Engineer: The target is a CMP/dCMP-type deaminase domain-containing protein, with this sequence: MSKVKNIIDMIMKLEERPSWHEYFLMVAFLISKRASCDRLKVGCVITFNNRVVSTGYNGHIKGAVHTSVIVDGHEQMTIHAETNAVADAAARSGQLEGSTAYITSYPCINCAKSLIAAGIKEIFYCNDYKNNIICEKLYKIANVNITKIVID

The starting design is a 94-residue minibinder: QFEGFLDPDFDIDAEIEDPNSEAYRRAEEWLPLFEEDLAALSPEELREQMRNLADDYFEQFGPAAEERKEEFLEKYGDNPQAYLSFAILILFSQ

Here is the predicted structure of the unmutated complex.
């Protein structure tokens, strides 16, 4: 209870208008707190013309019983935030071509594949996470811009 | 295309080491596209790149797979052809 109030109080103390990048990244971080994964919590917001098209967070396979299948202390069978955001757009007849993704962490190679295939043209992320040259090359080939947003 | 890659018993060594494997052949085709990027990396940097891919793959099998991951990284961690082969296995196993 009090933790949500403290966050709201901190937001109300912001003196500067957040940029669009700051705004959508903050939304992505809030969404990430819905993640059911016990390790890394990731949030994704897809926008077009500064309007939210869809959102996603990493979670269990839809329709499966929500129990962490722990094998030797690790959670199994989760779907990444980016994939869930793309699927959310598709399920609601959302058009993803030419859109922008705001993601709390660097997308993994399989999520890069999904974002590219969906027609995402611009990706903004906050936290480095297992960054790799395969993804960087894929983005260049697909003419997709990926940019780290530094939050001081 | 790589059936069984997501099973813990998948023989990664066979796919990386056998020149006739699909992953190896595709890695050879990709090598010219990545040659400049790979040449810019020190062996330590390439090992980090491999670890970044391997962490996601091996973590799905739980902490029992940690020793297998470290053995994999010791054997292949600074090998550019192995790096591309492994990336191909990840990319095309969906």
């Amino acid at each position: 209870m009090s933790k949500v109030k403290n966050i709201i109080d901190m937001i109300m103390k912001l003196e500067e208008r957040p940029s669009w990048h700051e705004y959508f990244l903050m939304v992505a971080f809030l969404i990430s707190k819905r993640a059911s994964c016990d390790r890394l919590k990731v949030g994704c917001v897809i926008t077009f013309n500064n309007r939210v098209v869809s959102t996603g967070y990493n979670g269990h396979i839809k329709g499966a019983v929500h129990t962490s299948v722990i094998v030797d202390g690790h959670e199994q069978m989760t779907i990444h935030a980016e994939t869930n955001a793309v699927a959310d757009a598709a399920a609601r007849s959302g058009q993803l071509e030419g859109s922008t993704a705001y993601i709390t962490s660097y997308p993994c190679i399989n999520c890069a594949k999904s974002l590219i295939a969906a027609g995402i043209k611009e990706i903004f992320y906050c936290n480095d996470y297992k960054n790799n040259i395969i993804c960087e090359k894929l983005y260049k080939i697909a003419n997709v811009n990926i940019t780290k947003i530094v939050i001081d | 295309q790589f059936e069984g890659f997501l099973d813990p018993d998948f023989d990664i060594d066979a796919e990386i080491e056998d020149p006739n494997s699909e992953a190896y052949r595709r890695a050879e085709e990709w090598l010219p596209l990545f040659e400049e990027d790979l040449a810019a990396l020190s062996p330590e940097e390439l090992r980090e790149q491999m670890r970044n891919l391997a962490d996601d793959y091996f973590e799905q099998f739980g902490p029992a797979a940690e020793e297998r991951k470290e053995e994999f990284l010791e054997k292949y961690g600074d090998n550019p052809q192995a790096y591309l082969s492994f990336a191909i296995l990840i990319l095309f196993s969906q």

Where do they meet?

Analyst: Binder helices 2 and 5 cover a hydrophobic patch formed by target I109, I133 and I134, flanked by target K113 and K137. Binder helix 3 runs along the target loop from K130 to N132 and reaches target R39. All structures and binding outcomes here are computed predictions, not measurements. Each variant is compared with the baseline, the best design so far.

Engineer: Is the version with D37->Q and L84->Y a better binder than the starting baseline?

Analyst: No, it's predicted to be far poorer. In binder helix 2, D37 forms a salt bridge with target K137, whereas neutral Q37 offers a hydrogen bond and packing. In helix 5, L84 grazes target I134, and Y84 has no lasting contact. The pose shifts, and binder D56 loses its salt bridge to target K130. Weaker charge pairing may contribute, but neither mutation is tested alone.

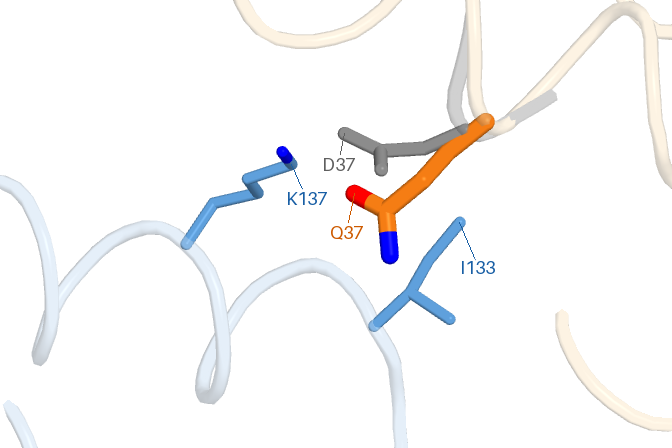
D37->Q near target I133 and K137, with the old side chain gray, the new one orange and target residues blue. Here and below, any dashes link polar atoms that lie close in one sampled model; some don't hold up in repeat predictions, and the text doesn't count them.

Engineer: Is complex formation favored or disfavored by S85->T?

Analyst: Neither; predicted binding is about the same. Neither side chain at this helix 5 position steadily touches the target, which probably explains why an extra methyl group matters so little. The baseline keeps S85.

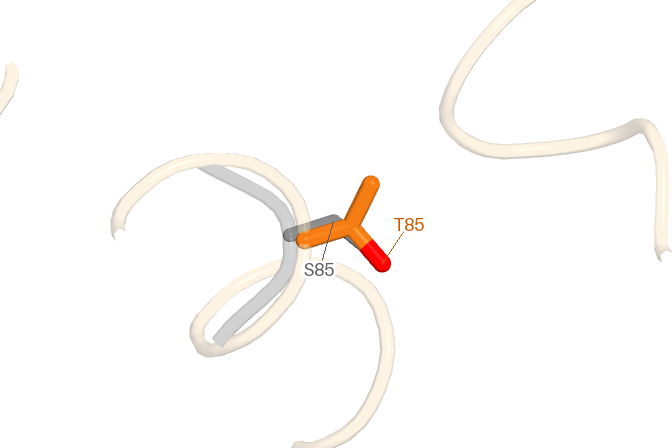
S85->T, with no target residue near enough to be drawn.

Engineer: Claim: the E59->R variant binds better than the baseline. Agree or disagree?

Analyst: Agree, it's predicted to bind better and becomes the baseline. In binder helix 3, E59 forms salt bridges with target R39 and K130. R59 puts a positive charge near both, normally a penalty, but packs against target R39 and E75 and forms a salt bridge with E75. Binder F34, D37 and L41 also gain packing on target I133, although binder N52 loses its hydrogen bond to the target N131 backbone. The gains may outweigh the repulsion.

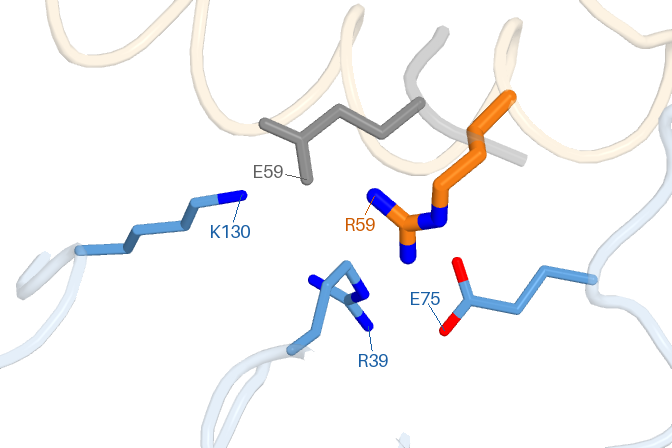
E59->R with target R39, E75 and K130.

Engineer: Do L53->I and L91->V together make a better binder?

Analyst: Yes, in the prediction, and both carry forward. Binder L53 only brushes target I109, while I53 packs against it and target N132. In helix 5, the shorter V91 gives up leucine's packing on target I109, K113 and L138 but keeps the backbone hydrogen bond to K113. Binder N52 regains its hydrogen bond, and D55 pairs with target K130. A snugger helix 3 is plausible, though the two effects can't be separated.

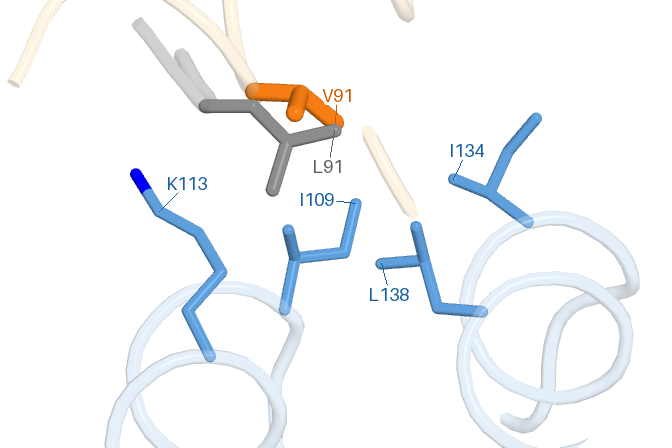
L91->V with target I109, K113, I134 and L138.

Engineer: Does F34->I favor or disfavor the complex?

Analyst: It's predicted to disfavor it, so F34 stays. From binder helix 2, the ring spans target I133, I134 and K137, while isoleucine reaches only I133. Being hydrophobic seems insufficient here without the breadth to cover the patch.

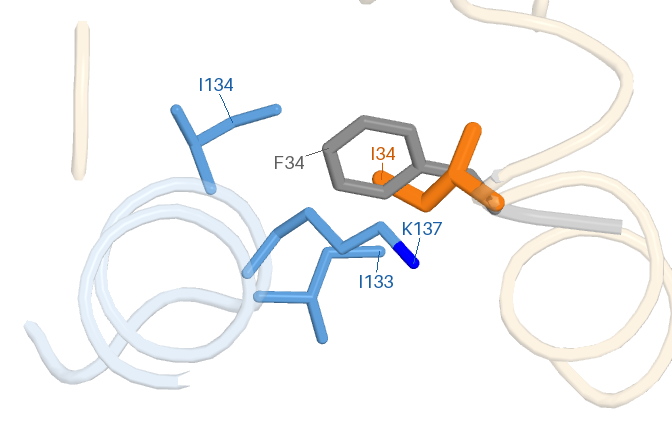
F34->I with target I133, I134 and K137.

Engineer: Suppose I claim that Y83->D improves on the baseline. Do you agree?

Analyst: I disagree; predicted binding is worse. In binder helix 5, Y83 lies against target I133 and I134, and aspartate holds no steady contact. The pose moves, and binder I53 leaves target I109. A short, charged side chain is probably a poor cover for two isoleucines.

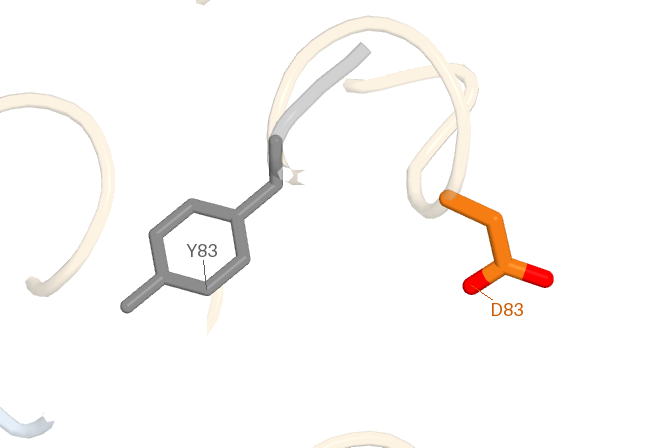
Y83->D, with the old binder overlaid on the new pose and no target residue close enough to show.

Engineer: Is the A87->F version a better binder?

Analyst: No, it's modeled as a much poorer one. A87, in binder helix 5, sits against target I134. Phenylalanine touches target I109 as well, but the pose shifts: binder F34 and L38 come off target I133, and L33 loses its backbone hydrogen bond to target K137. The ring likely needs more room than this spot offers.

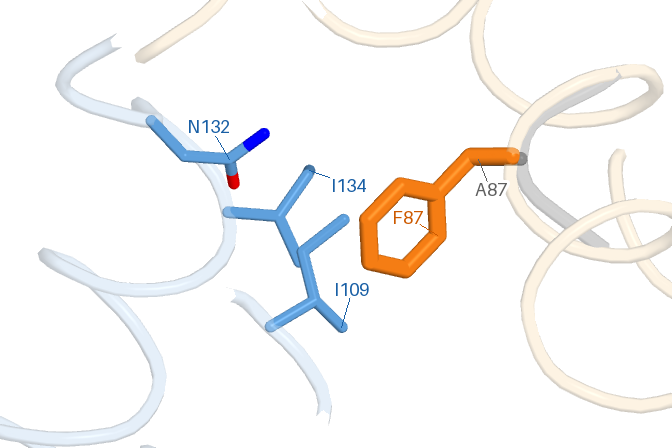
A87->F with target I109, N132 and I134, the old binder overlaid on the new pose.

Engineer: Is complex formation helped or hindered by D37->E, Q60->S, Y83->F and I90->L?

Analyst: Helped, according to the prediction, and all four join the baseline. Binder E37 keeps the salt bridge to target K137, F83 still covers target I133 and I134, and L90 packs on target I109 as isoleucine does. S60 skims target Q76, where Q60 has no stable contact, and binder L38 loses its packing on target I133. These contacts don't explain the gain, though they suggest that position 83 can do without its hydroxyl.

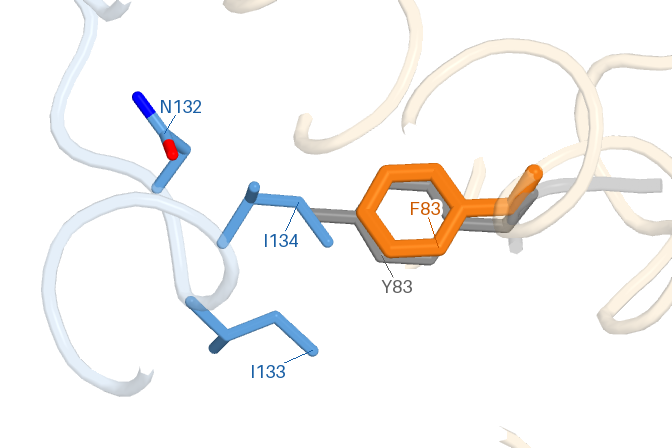
Y83->F with target N132, I133 and I134.

Engineer: Claim: I53->N beats the baseline. Agree or disagree?

Analyst: Disagree; it's expected to bind worse. Binder I53 packs against target I109 and N132, and asparagine trades that for a hydrogen bond to N132. Nearby, binder N52 loses its hydrogen bond and D56 its salt bridge to target K130. Nonpolar packing here seems to steady helix 3 better than the polar contact does.

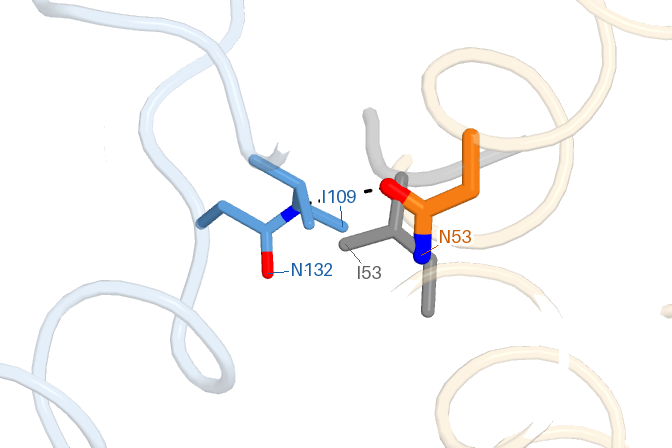
I53->N with target I109 and N132.

Engineer: Does combining N52->Q, D56->Y, R59->E and S60->D give a better binder?

Analyst: No, a far poorer one by prediction. In the baseline, binder N52 bonds to the target N131 backbone, D56 pairs with target K130, R59 rests on target R39, and S60 grazes target Q76. The variant has no reliable pose, so its contacts are unknown. Tyrosine can't replace the D56 salt bridge, but any of these helix 3 mutations could contribute.

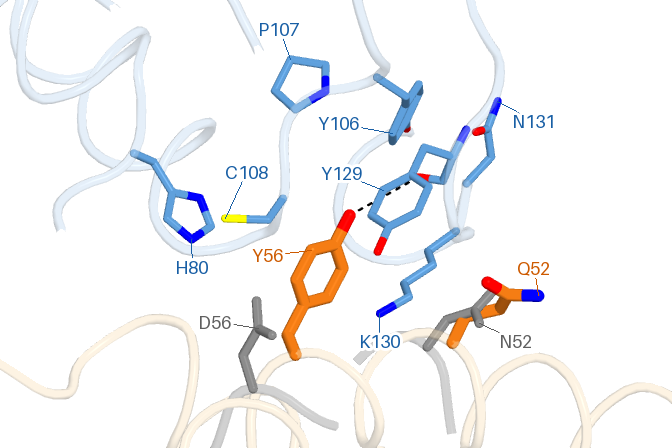
D56->Y and N52->Q with target H80, Y106, P107, C108, Y129, K130 and N131.

Engineer: Do Q49->E, I53->N, R59->L and A87->V favor or disfavor binding?

Analyst: They're predicted to disfavor it strongly, and the binder can't be placed with confidence. Baseline Q49 hydrogen-bonds to the target I133 backbone, and glutamate lacks its amide donor. Binder I53, R59 and A87 otherwise pack on target I109, R39 and I134, respectively. I53->N is unfavorable alone, but the others' shares are unknown.

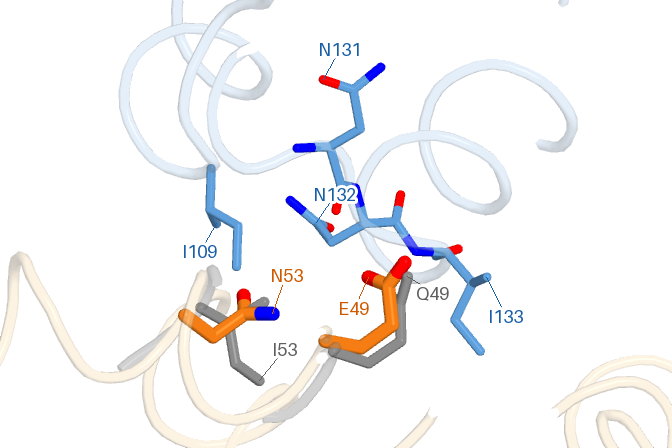
Q49->E and I53->N overlaid on the baseline pose, with target I109, N131, N132 and I133.

Engineer: My claim is that R59->H with L90->Y binds better. Agreed?

Analyst: No, modeled binding is far worse. Binder R59 packs against target R39, and L90 against target I109; neither replacement keeps a steady contact. Binder N52, I53 and D55 also lose contacts along the target loop. Histidine may lack the reach and tyrosine may fit poorly, but their effects are entangled.

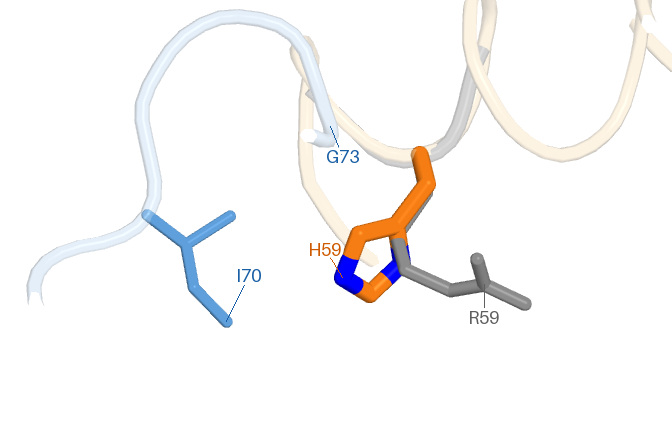
R59->H with target I70 and G73, the old binder overlaid on the new pose.

Engineer: Is the version with W30->M and E37->Y a better binder?

Analyst: No, it's predicted to be much poorer, with an uncertain placement. In binder helix 2, W30 lightly touches target I134, and E37 pairs with target K137. Tyrosine removes that negative charge, and losing tryptophan could disturb the binder's own packing. Either might matter.

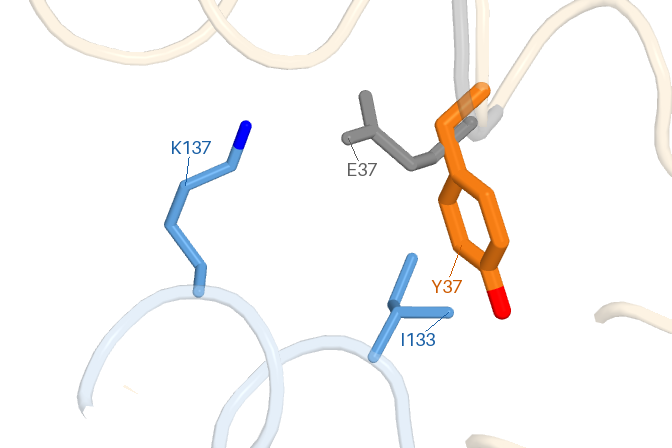
E37->Y overlaid on the baseline pose, with target I133 and K137.

Engineer: Is the complex favored or disfavored by L38->M and N52->S?

Analyst: Heavily disfavored, in the model. Binder M38 packs on target I133, which L38 only skims. S52 still touches target K130 but lacks asparagine's hydrogen bond to the target N131 backbone. Binder D55 loses packing on target K130, and L90 on target I109, though V91 gains some. The missing hydrogen bond is a suspect, but E59->R improves the prediction despite losing it, so it may not explain the whole drop.

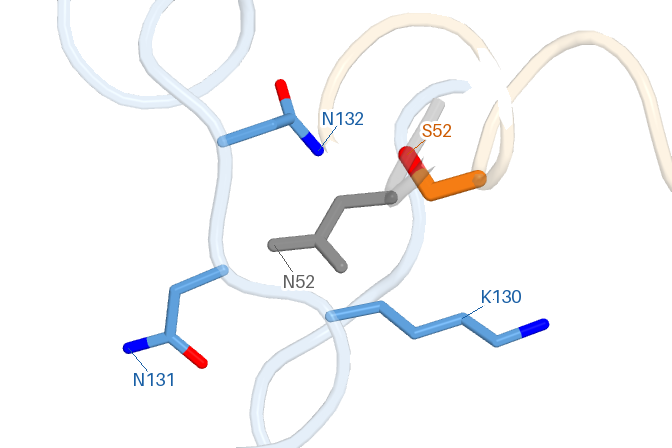
N52->S with target K130, N131 and N132.

Engineer: Claim: L33->H, E37->L, I53->Q and F83->E make a better binder. Agree or disagree?

Analyst: Disagree; predicted binding is far worse, and no dependable pose emerges. In the baseline, binder L33 and E37 hold target K137 through a backbone hydrogen bond and a salt bridge, while I53 and F83 cover target isoleucines. The variant removes the acid and makes three nonpolar side chains polar, probably mismatching the surface in several places.

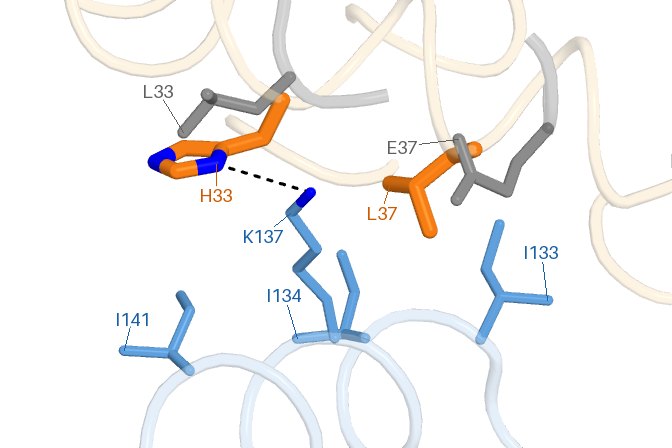
E37->L and L33->H with target I133, I134, K137 and I141.

Engineer: Does the variant with L33->Y, F34->Y, L41->Y and V91->R bind better?

Analyst: No, it's expected to bind far worse, and its position on the target is unresolved. Baseline L33 and F34 meet target K137, and F34 also covers target I133 and I134. Binder L41, in a loop, brushes target I133, while V91 contacts target K113 and L138. The tyrosines might crowd the patch, and arginine might repel target K113, but neither idea is isolated.

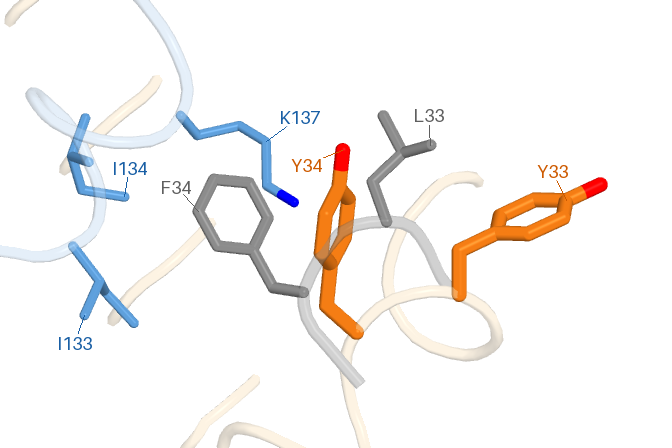
F34->Y and L33->Y overlaid on the baseline pose, with target I133, I134 and K137.

Engineer: Do F34->W and R59->Q favor or disfavor complex formation?

Analyst: They disfavor it in the prediction. Binder W34 keeps phenylalanine's contacts with target I133, I134 and K137. Q59 removes the like-charge pairing but also arginine's packing on target R39, and only grazes target R39, H74 and K130. The contacts point toward position 59, without clearing tryptophan.

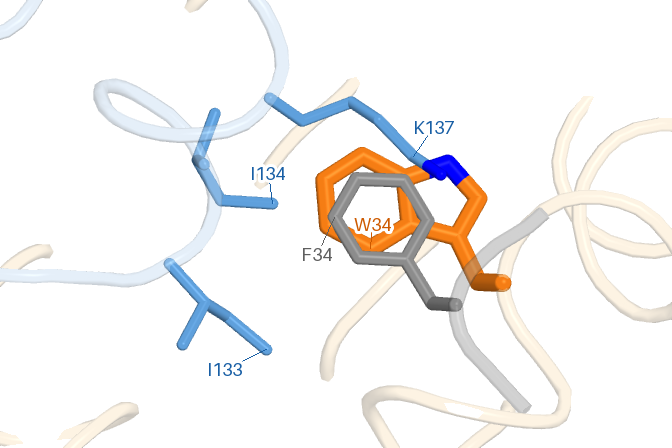
F34->W with target I133, I134 and K137.

Engineer: Which design is best overall?

Analyst: The one carrying D37->E, L53->I, E59->R, Q60->S, Y83->F, I90->L and L91->V. It's predicted to bind far better than the start, with a confidently modeled interface. Its sequence is: QFEGFLDPDFDIDAEIEDPNSEAYRRAEEWLPLFEEELAALSPEELREQMRNIADDYFRSFGPAAEERKEEFLEKYGDNPQAFLSFAILLVFSQ

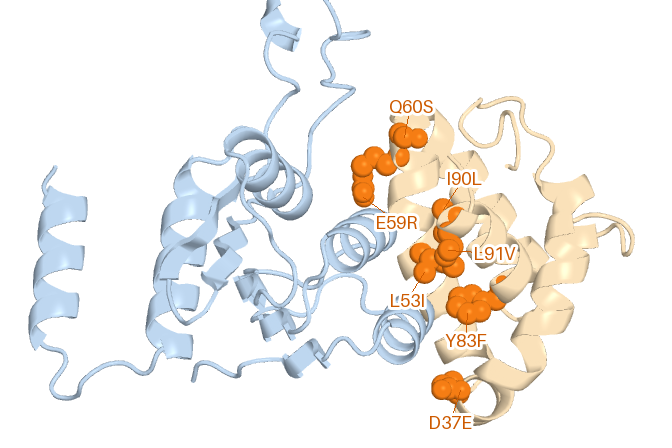
The final complex, with the target pale blue, the binder pale orange and side chains that differ from the start as orange spheres.

Engineer: So what does this target want from a binder?

Analyst: The predictions favor nonpolar cover for its isoleucines: aromatic rings at binder 34 and 83 over target I133 and I134, a small alanine at 87, and aliphatic side chains at 53 and 90 against target I109.

Around that patch, the favored designs have an acid at binder 37 for target K137, and acids at 55 and 56 for target K130. Amides at binder 49 and 52 hydrogen-bond to the target backbone, while the backbones of binder 33 and 91 engage target K137 and K113. At binder 59, arginine is preferred to glutamate despite the nearby positive charges.

The predictions argue against shrinking the ring at binder 34, putting a bulky one at 87, or placing short polar side chains at 53 or 83. Removing the acids at 37 or 56, or the amides at 49 or 52, also looks risky, though that evidence comes only from combined mutations.